# Shaping a minibinder against YbgC

Our target is the acyl-CoA thioester hydrolase YbgC from Planctomycetota.

Target sequence: MLTGEIQIRVRYAETDRMGLLHHANYLVYFEQARTELLRGRHASYKELEDQGYFLVVAKAEVKFKNPAHYDDVLTIRTTVTRTSAVRLEHKYEVFRDGVLITEGATTLACVGRDGKLREMPQWLSETK

Starting binder sequence: MIRLPASDKLLSLSAEYAGDKIIVTVRYEDADGDEHEASEAFPADNPIDAVARSVGGQFVAFRN

Here is the predicted structure of the unmutated complex.
């Protein structure tokens, strides 16, 4: 299964008044993580979009185990959990100092410029 | 309208398209340790992650 890791340092602007990472900012972190996972395959969402393939988030989920704080360094492990002709699914594991603090999952659907479902290029739908 | 007292603990947030709506579901733990689930439907005229951020902001505000 394709997996990768990135590190993100929590910035002040991403936190609330108590210095806790705003929980919805995890969705931004997940987008960054899956983008870098694809870049490790020497590909980009821009190249897909130029060819008329748009991967849009159809579903997202975040489970919070422990809060993250300003200036924490988070390791985000991203794994492709399922591929089909039209869907790409990821899981996300967020670690602070090796401790799992947050989990997530997204389902992306491939659509064309008209917004209708479109089959992904075979190299992407057969990602292993 | 999903609103949580500051004493409640947000356990999870999910968002999914359902037709022309985005269904946001939260699970939370109240001060007694009991778990609850609440859902709300929003118009799908903004991206799903922007809607989820807006709802999440409400929960953060009530936590204080």
């Amino acid at each position: 299964m394709l997996t990768g890791e990135i590190q993100i340092r929590v910035r002040y602007a991403e936190t609330d008044r108590m210095g806790l990472l705003h929980h919805a900012n995890y969705l931004v972190y997940f987008e960054q993580a899956r983008t870098e996972l694809l870049r490790g395959r020497h590909a980009s969402y821009k190249e897909l979009e130029d060819q008329g393939y748009f991967l849009v988030v159809a579903k997202a989920e975040v489970k919070f185990k422990n809060p993250a704080h300003y200036d924490d360094v988070l390791t985000i492990r991203t794994t492709v959990t399922r591929t089909s002709a039209v869907r790409l699914e990821h899981k996300y594991e967020v670690f602070r100092d090796g401790v799992l603090i947050t989990e997530g999952a997204t389902t992306l659907a491939c659509v064309g410029r008209d917004g209708k479902l479109r089959e992904m290029p075979q190299w992407l739908s057969e990602t292993k | 309208m999903i609103r949580l007292p500051a004493s409640d603990k947000l356990l999870s947030l999910s968002a999914e398209y359902a037709g022309d709506k985005i269904i946001v579901t939260v699970r939370y733990e109240d001060a007694d340790g009991d778990e609850h689930e609440a859902s709300e439907a929003f118009p799908a005229d903004n991206p799903i992650d922007a809607v989820a951020r807006s709802v999440g902001g409400q929960f953060v505000a009530f936590r204080n």

Every structure and every shift in binding here comes from computation, not from laboratory measurement.

## The binder's strand and helix

We begin with L13I+G56L, and the predicted effect on affinity is beneficial. On the binder's strand, Ile13 keeps the backbone hydrogen bond to target Val62 and now nestles against that residue as well as Phe64. On the helix, Gly56 offers no steady contact, whereas Leu56 reaches target His23, Ala24 and Phe64, plausibly covering exposed nonpolar surface. The pose shifts too, and we cannot separate the two changes. This candidate becomes the parent, the design we build on.

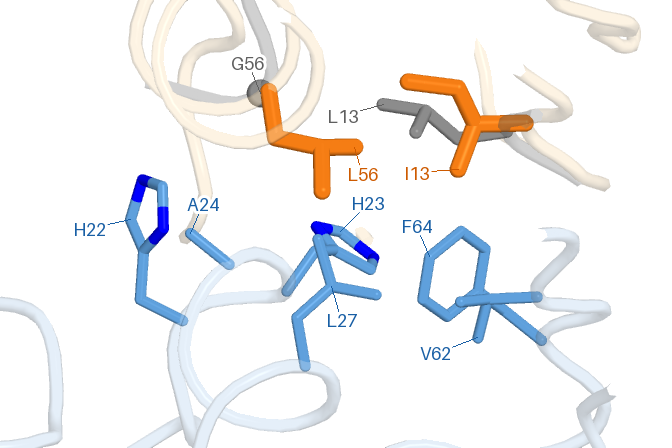
L13I+G56L beside target His23, Ala24, Val62 and Phe64, with old side chains gray, new ones orange and target residues blue. Throughout, dashed lines are the polar contacts of just the one model drawn; the text goes by what most predictions agree on, which may be fewer bonds.

As a result of A15G+A52M+F62W, predicted affinity increases. Binder Ala52 only grazes target Leu27, but the longer, flexible methionine lies against both Leu27 and Ala60. Binder Gly15 retains the backbone bond to target Ala60, and Trp62 makes no lasting contact. Methionine is the likeliest contributor, though it is not tested alone. All three changes enter the parent.

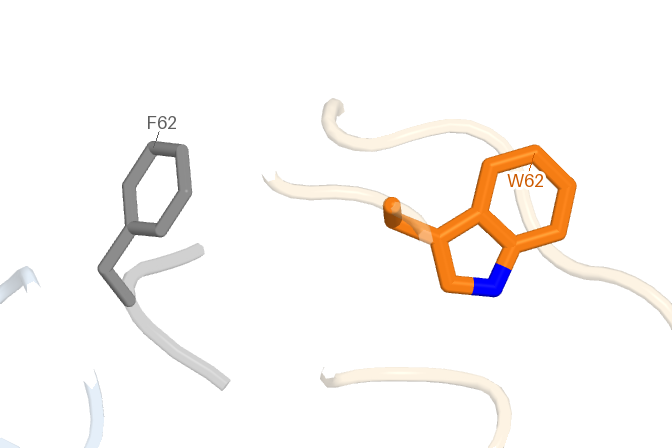
F62W, with the old binder laid onto the new pose and no target residue near enough to draw.

For the E16R+Y17L variant, the modelled strength of binding persists. Binder position 16 rests against target Lys59 with either charge, and Leu17 takes over the tyrosine's contact with target Ala58, adding a backbone hydrogen bond. This end of the strand seems tolerant. We keep the parent.

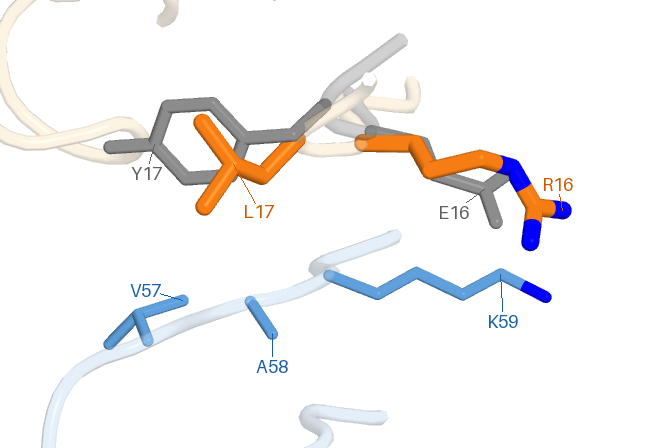
E16R+Y17L beside target Val57, Ala58 and Lys59.

The expected effect of I48L+G57R on affinity is beneficial. Binder position 48 trades target Val57 for Lys59. Arg57 extends a long side chain to target His22 and Ala24, where glycine has no steady contact, and binder Asn64 gains a backbone hydrogen bond to target Arg17. Broader coverage by the helix may explain the gain, and we carry both changes forward.

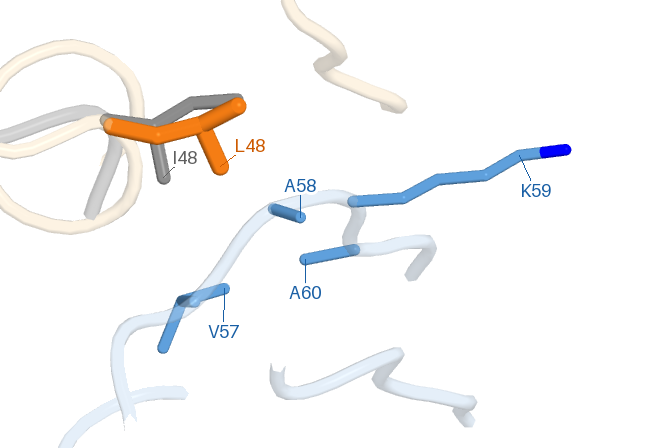
I48L beside target Val57, Ala58, Lys59 and Ala60.

## The target's histidines and the interface rim

As a result of L10Y+L56W, computed affinity decreases sharply. Binder Leu10 touches target His23 and Phe64, but tyrosine keeps only His23. Trp56 retains the leucine's partners, while binder Val60 loses target His22. Perhaps the bulky rings keep the helix from settling. The parent stays.

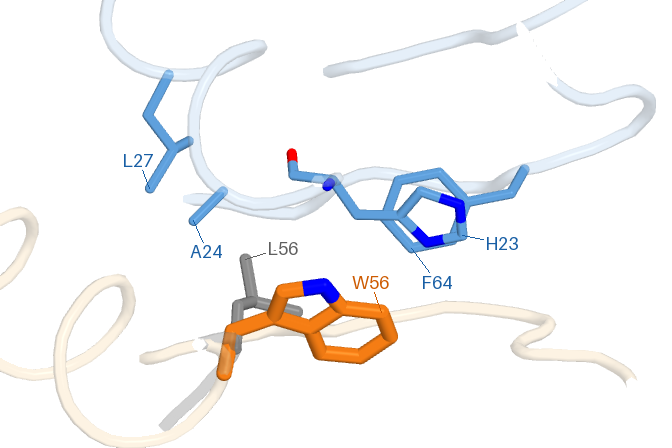
L56W among target His23, Ala24, Leu27 and Phe64.

For F59Y+A61S, the predicted strength of binding persists. Each change adds a hydroxyl at a helix position with no steady target contact. Tyr59 merely brushes target His23, and Ser61 finds no partner. Binder Asn64 loses its hydrogen bond at no evident cost, suggesting that bond is dispensable. Neither change is kept.

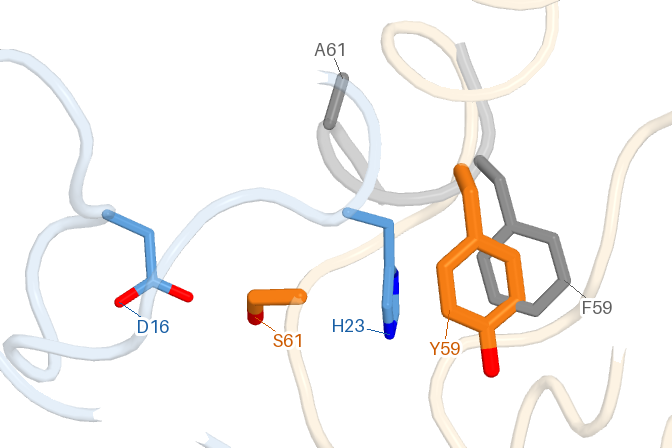
F59Y+A61S near target Asp16 and His23.

From A18V+A61S, no effect on affinity is expected. Binder position 18 stays clear of the target with either side chain. This time Ser61 does hydrogen-bond to target Asp16, but a peripheral bond competes with water and may bring little net benefit. We stay with the parent.

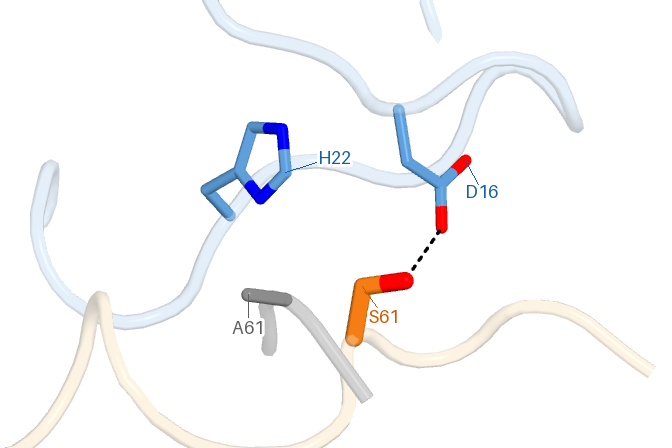
A61S near target Asp16 and His22, with the old binder laid onto the new pose.

With D49E+V60K+A61S, predicted affinity holds. Binder Asp49 sits near the like charge of target Glu31, whereas the longer glutamate forms a salt bridge with target Arg34. Ser61 again bonds to target Asp16, but Lys60 gives up the valine's contact with target His22 and only skims His23. Gains and losses may cancel, or all may be small. The parent is unchanged.

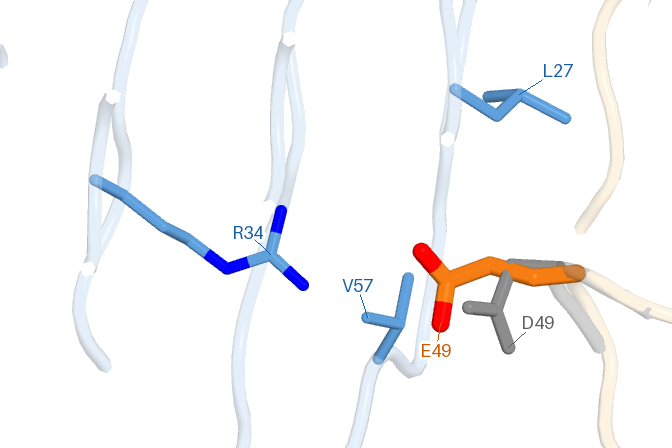
D49E beside target Leu27, Arg34 and Val57.

For the S14M+V60T variant, computed binding strength stays about level. Binder Met14 stretches along target Lys59 as well as Glu61, the serine's partner. Thr60, similar in shape to valine but more polar, loses target His22. Again that contact looks nonessential, and again we retain the parent.

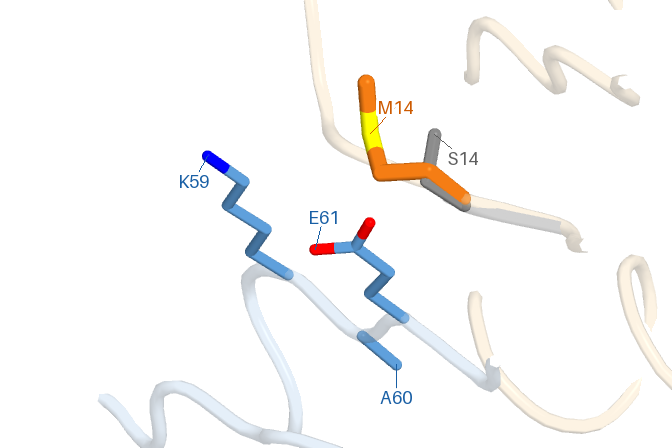
S14M alongside target Lys59, Ala60 and Glu61.

## Around target Leu27 and Phe64

The predicted effect of L10M+E16P+R57Q on affinity is strongly detrimental. Binder Met10 keeps target Phe64 but loses His23. Gln57 lets go of target His22 and scarcely reaches Ala24, and binder Met52 slips off target Leu27. Pro16 still meets target Lys59, though proline lacks an amide hydrogen and generally suits strands poorly. Any of these could contribute, and we discard the set.

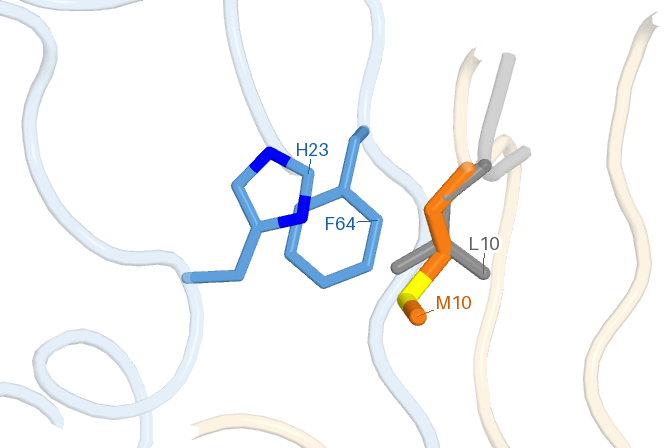
L10M beside target His23 and Phe64.

As a result of L56K+V60M, modelled affinity falls steeply. Binder Lys56 lies against target His22 and Ala24, abandoning the leucine's contacts with His23 and Phe64. Met60 also loses target His22, but earlier candidates tolerate that. Suspicion therefore falls on putting a charge where leucine covers a nonpolar surface. The parent stands.

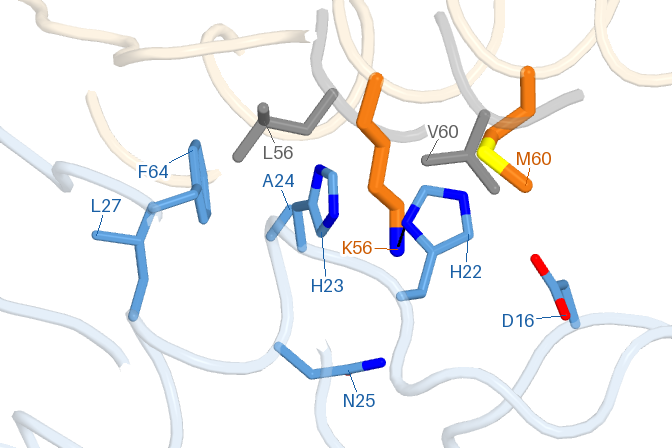
L56K+V60M near target His22, His23, Ala24 and Phe64.

For L10V+N64R, the expected strength of binding persists. The smaller Val10 still touches both target His23 and Phe64, unlike tyrosine or methionine there. At the binder's tail, Arg64 meets target Leu20 in place of the asparagine's Asp16 and Arg17, so the tail seems free to swap partners. We adopt neither change.

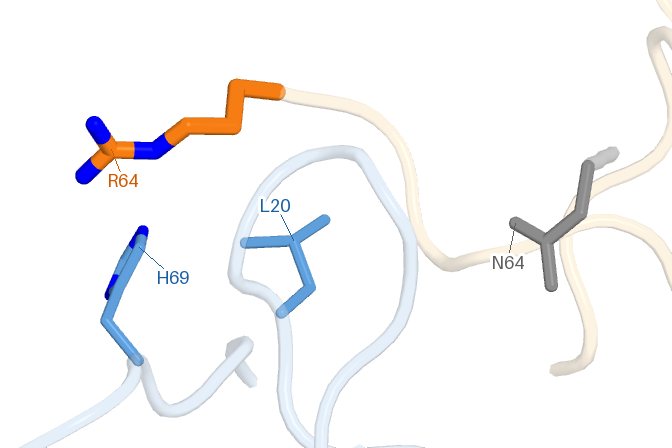
N64R near target Leu20 and His69, with the old binder laid onto the new pose.

The computed effect of L56V+R57G on affinity is detrimental. Binder Val56 keeps target His23 and Ala24 but falls short of Phe64, while restoring Gly57 removes the arginine's contacts with target His22 and Ala24. Both changes shorten the helix's reach, which probably explains the loss. We keep the parent.

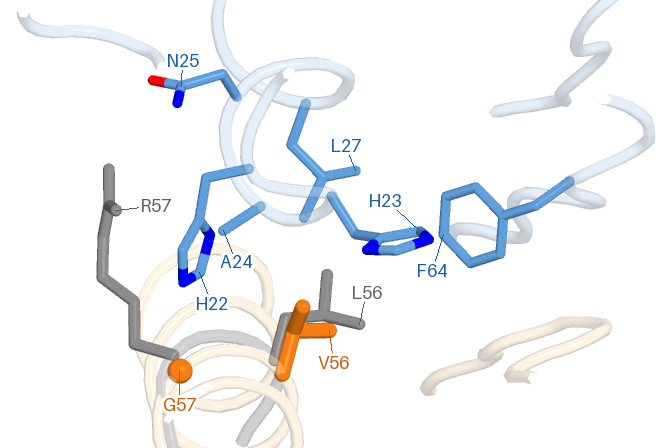
L56V+R57G facing target His22, His23, Ala24 and Phe64.

As a result of I13D+M52I, predicted affinity decreases greatly. Binder Asp13 preserves the backbone bond to target Val62 but loses the isoleucine's packing against Val62 and Phe64. Ile52 still meets target Leu27, yet misses Ala60. Strand pairing alone appears insufficient, and a carboxylate beside this greasy patch is probably costly. Both changes are dropped.

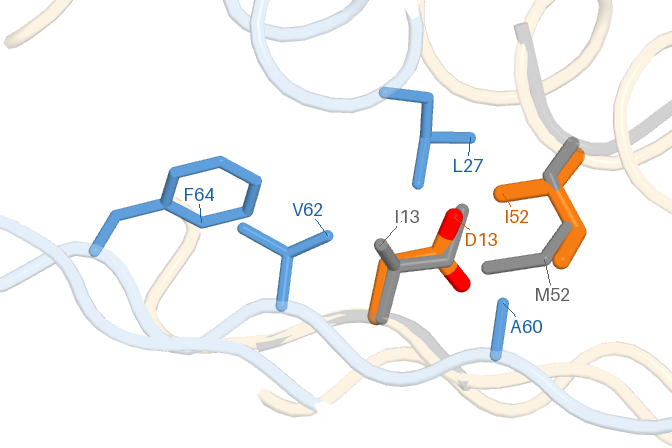
I13D+M52I beside target Leu27, Ala60, Val62 and Phe64.

For Y17R+D49E+F59Y, modelled binding strength persists. Binder Arg17 leans on target Ala58 as tyrosine does, and adds a backbone bond. Glu49 again pairs with target Arg34, although it remains near Glu31, and binder position 59 stays unengaged. Once more the salt bridge brings no evident advantage, so the parent remains.

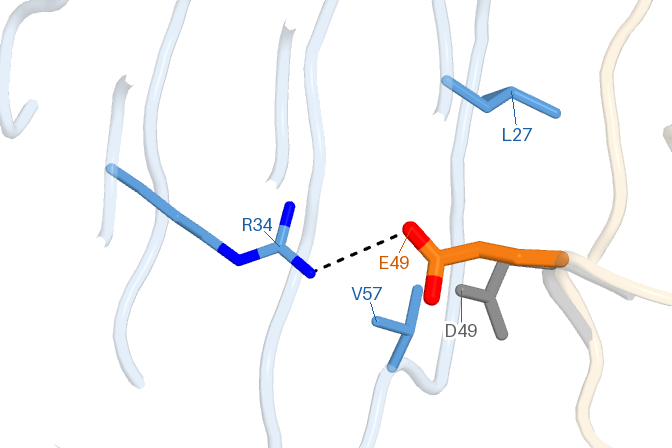
D49E near target Leu27, Arg34 and Val57.

The expected effect of L11H+S12M+L56W on affinity is severely detrimental. Binder His11 keeps the backbone bond to target Phe64, and Met12 touches target Glu61 as well as Lys63. Trp56 adds target Leu27 and Val62 to the leucine's partners, while binder Arg53 loses Leu27. These contacts do not readily explain the fall. Both Trp56 candidates fare badly, which suggests crowding, but neither isolates that change. We keep the parent.

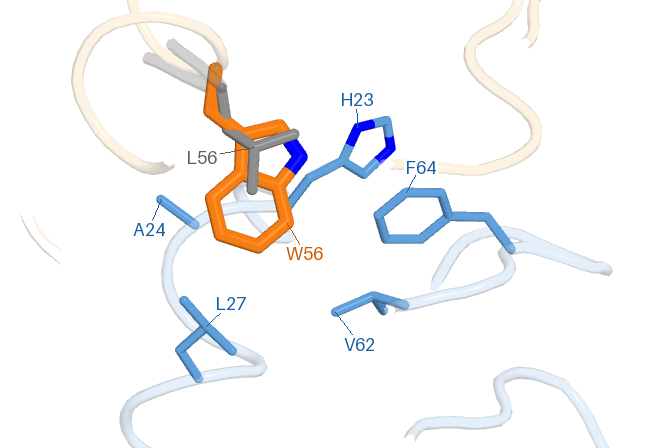
L56W among target His23, Ala24, Leu27, Val62 and Phe64.

## The interface as a whole

Our best design is the fourth candidate, carrying L13I+A15G+I48L+A52M+G56L+G57R+F62W. It is predicted to bind far better than the starting binder, with a confidently modelled interface.

Final sequence: MIRLPASDKLLSISGEYAGDKIIVTVRYEDADGDEHEASEAFPADNPLDAVMRSVLRQFVAWRN

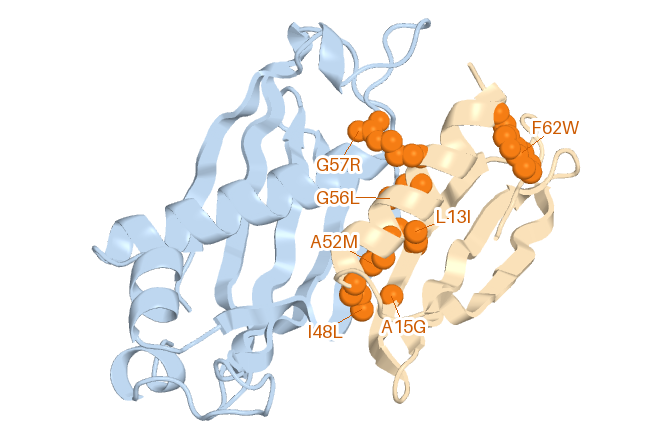
The final complex, with the target pale blue, the binder pale orange and side chains that differ from the start as orange spheres.

So what does this target want? The predictions favor a binder strand whose positions 11, 13 and 15 pair through the backbone with target Phe64, Val62 and Ala60, backed by well-fitted hydrophobic side chains. That means leucine or valine at binder position 10, isoleucine at 13, methionine at 52 to span target Leu27 and Ala60, and leucine at 56 to cover target His23, Ala24 and Phe64. A long side chain at binder position 57, here arginine, extends the interface to target His22. Because the changes come in groups, these preferences are inferences.

Binder positions 14, 17, 49, 59, 60, 61 and 64 look more forgiving, and extra polar bonds there bring no predicted gain. The predictions argue against charge at binder positions 13 and 56, large rings at 10 and 56, proline in the pairing strand, and shortening the helix side chains that reach across to the target.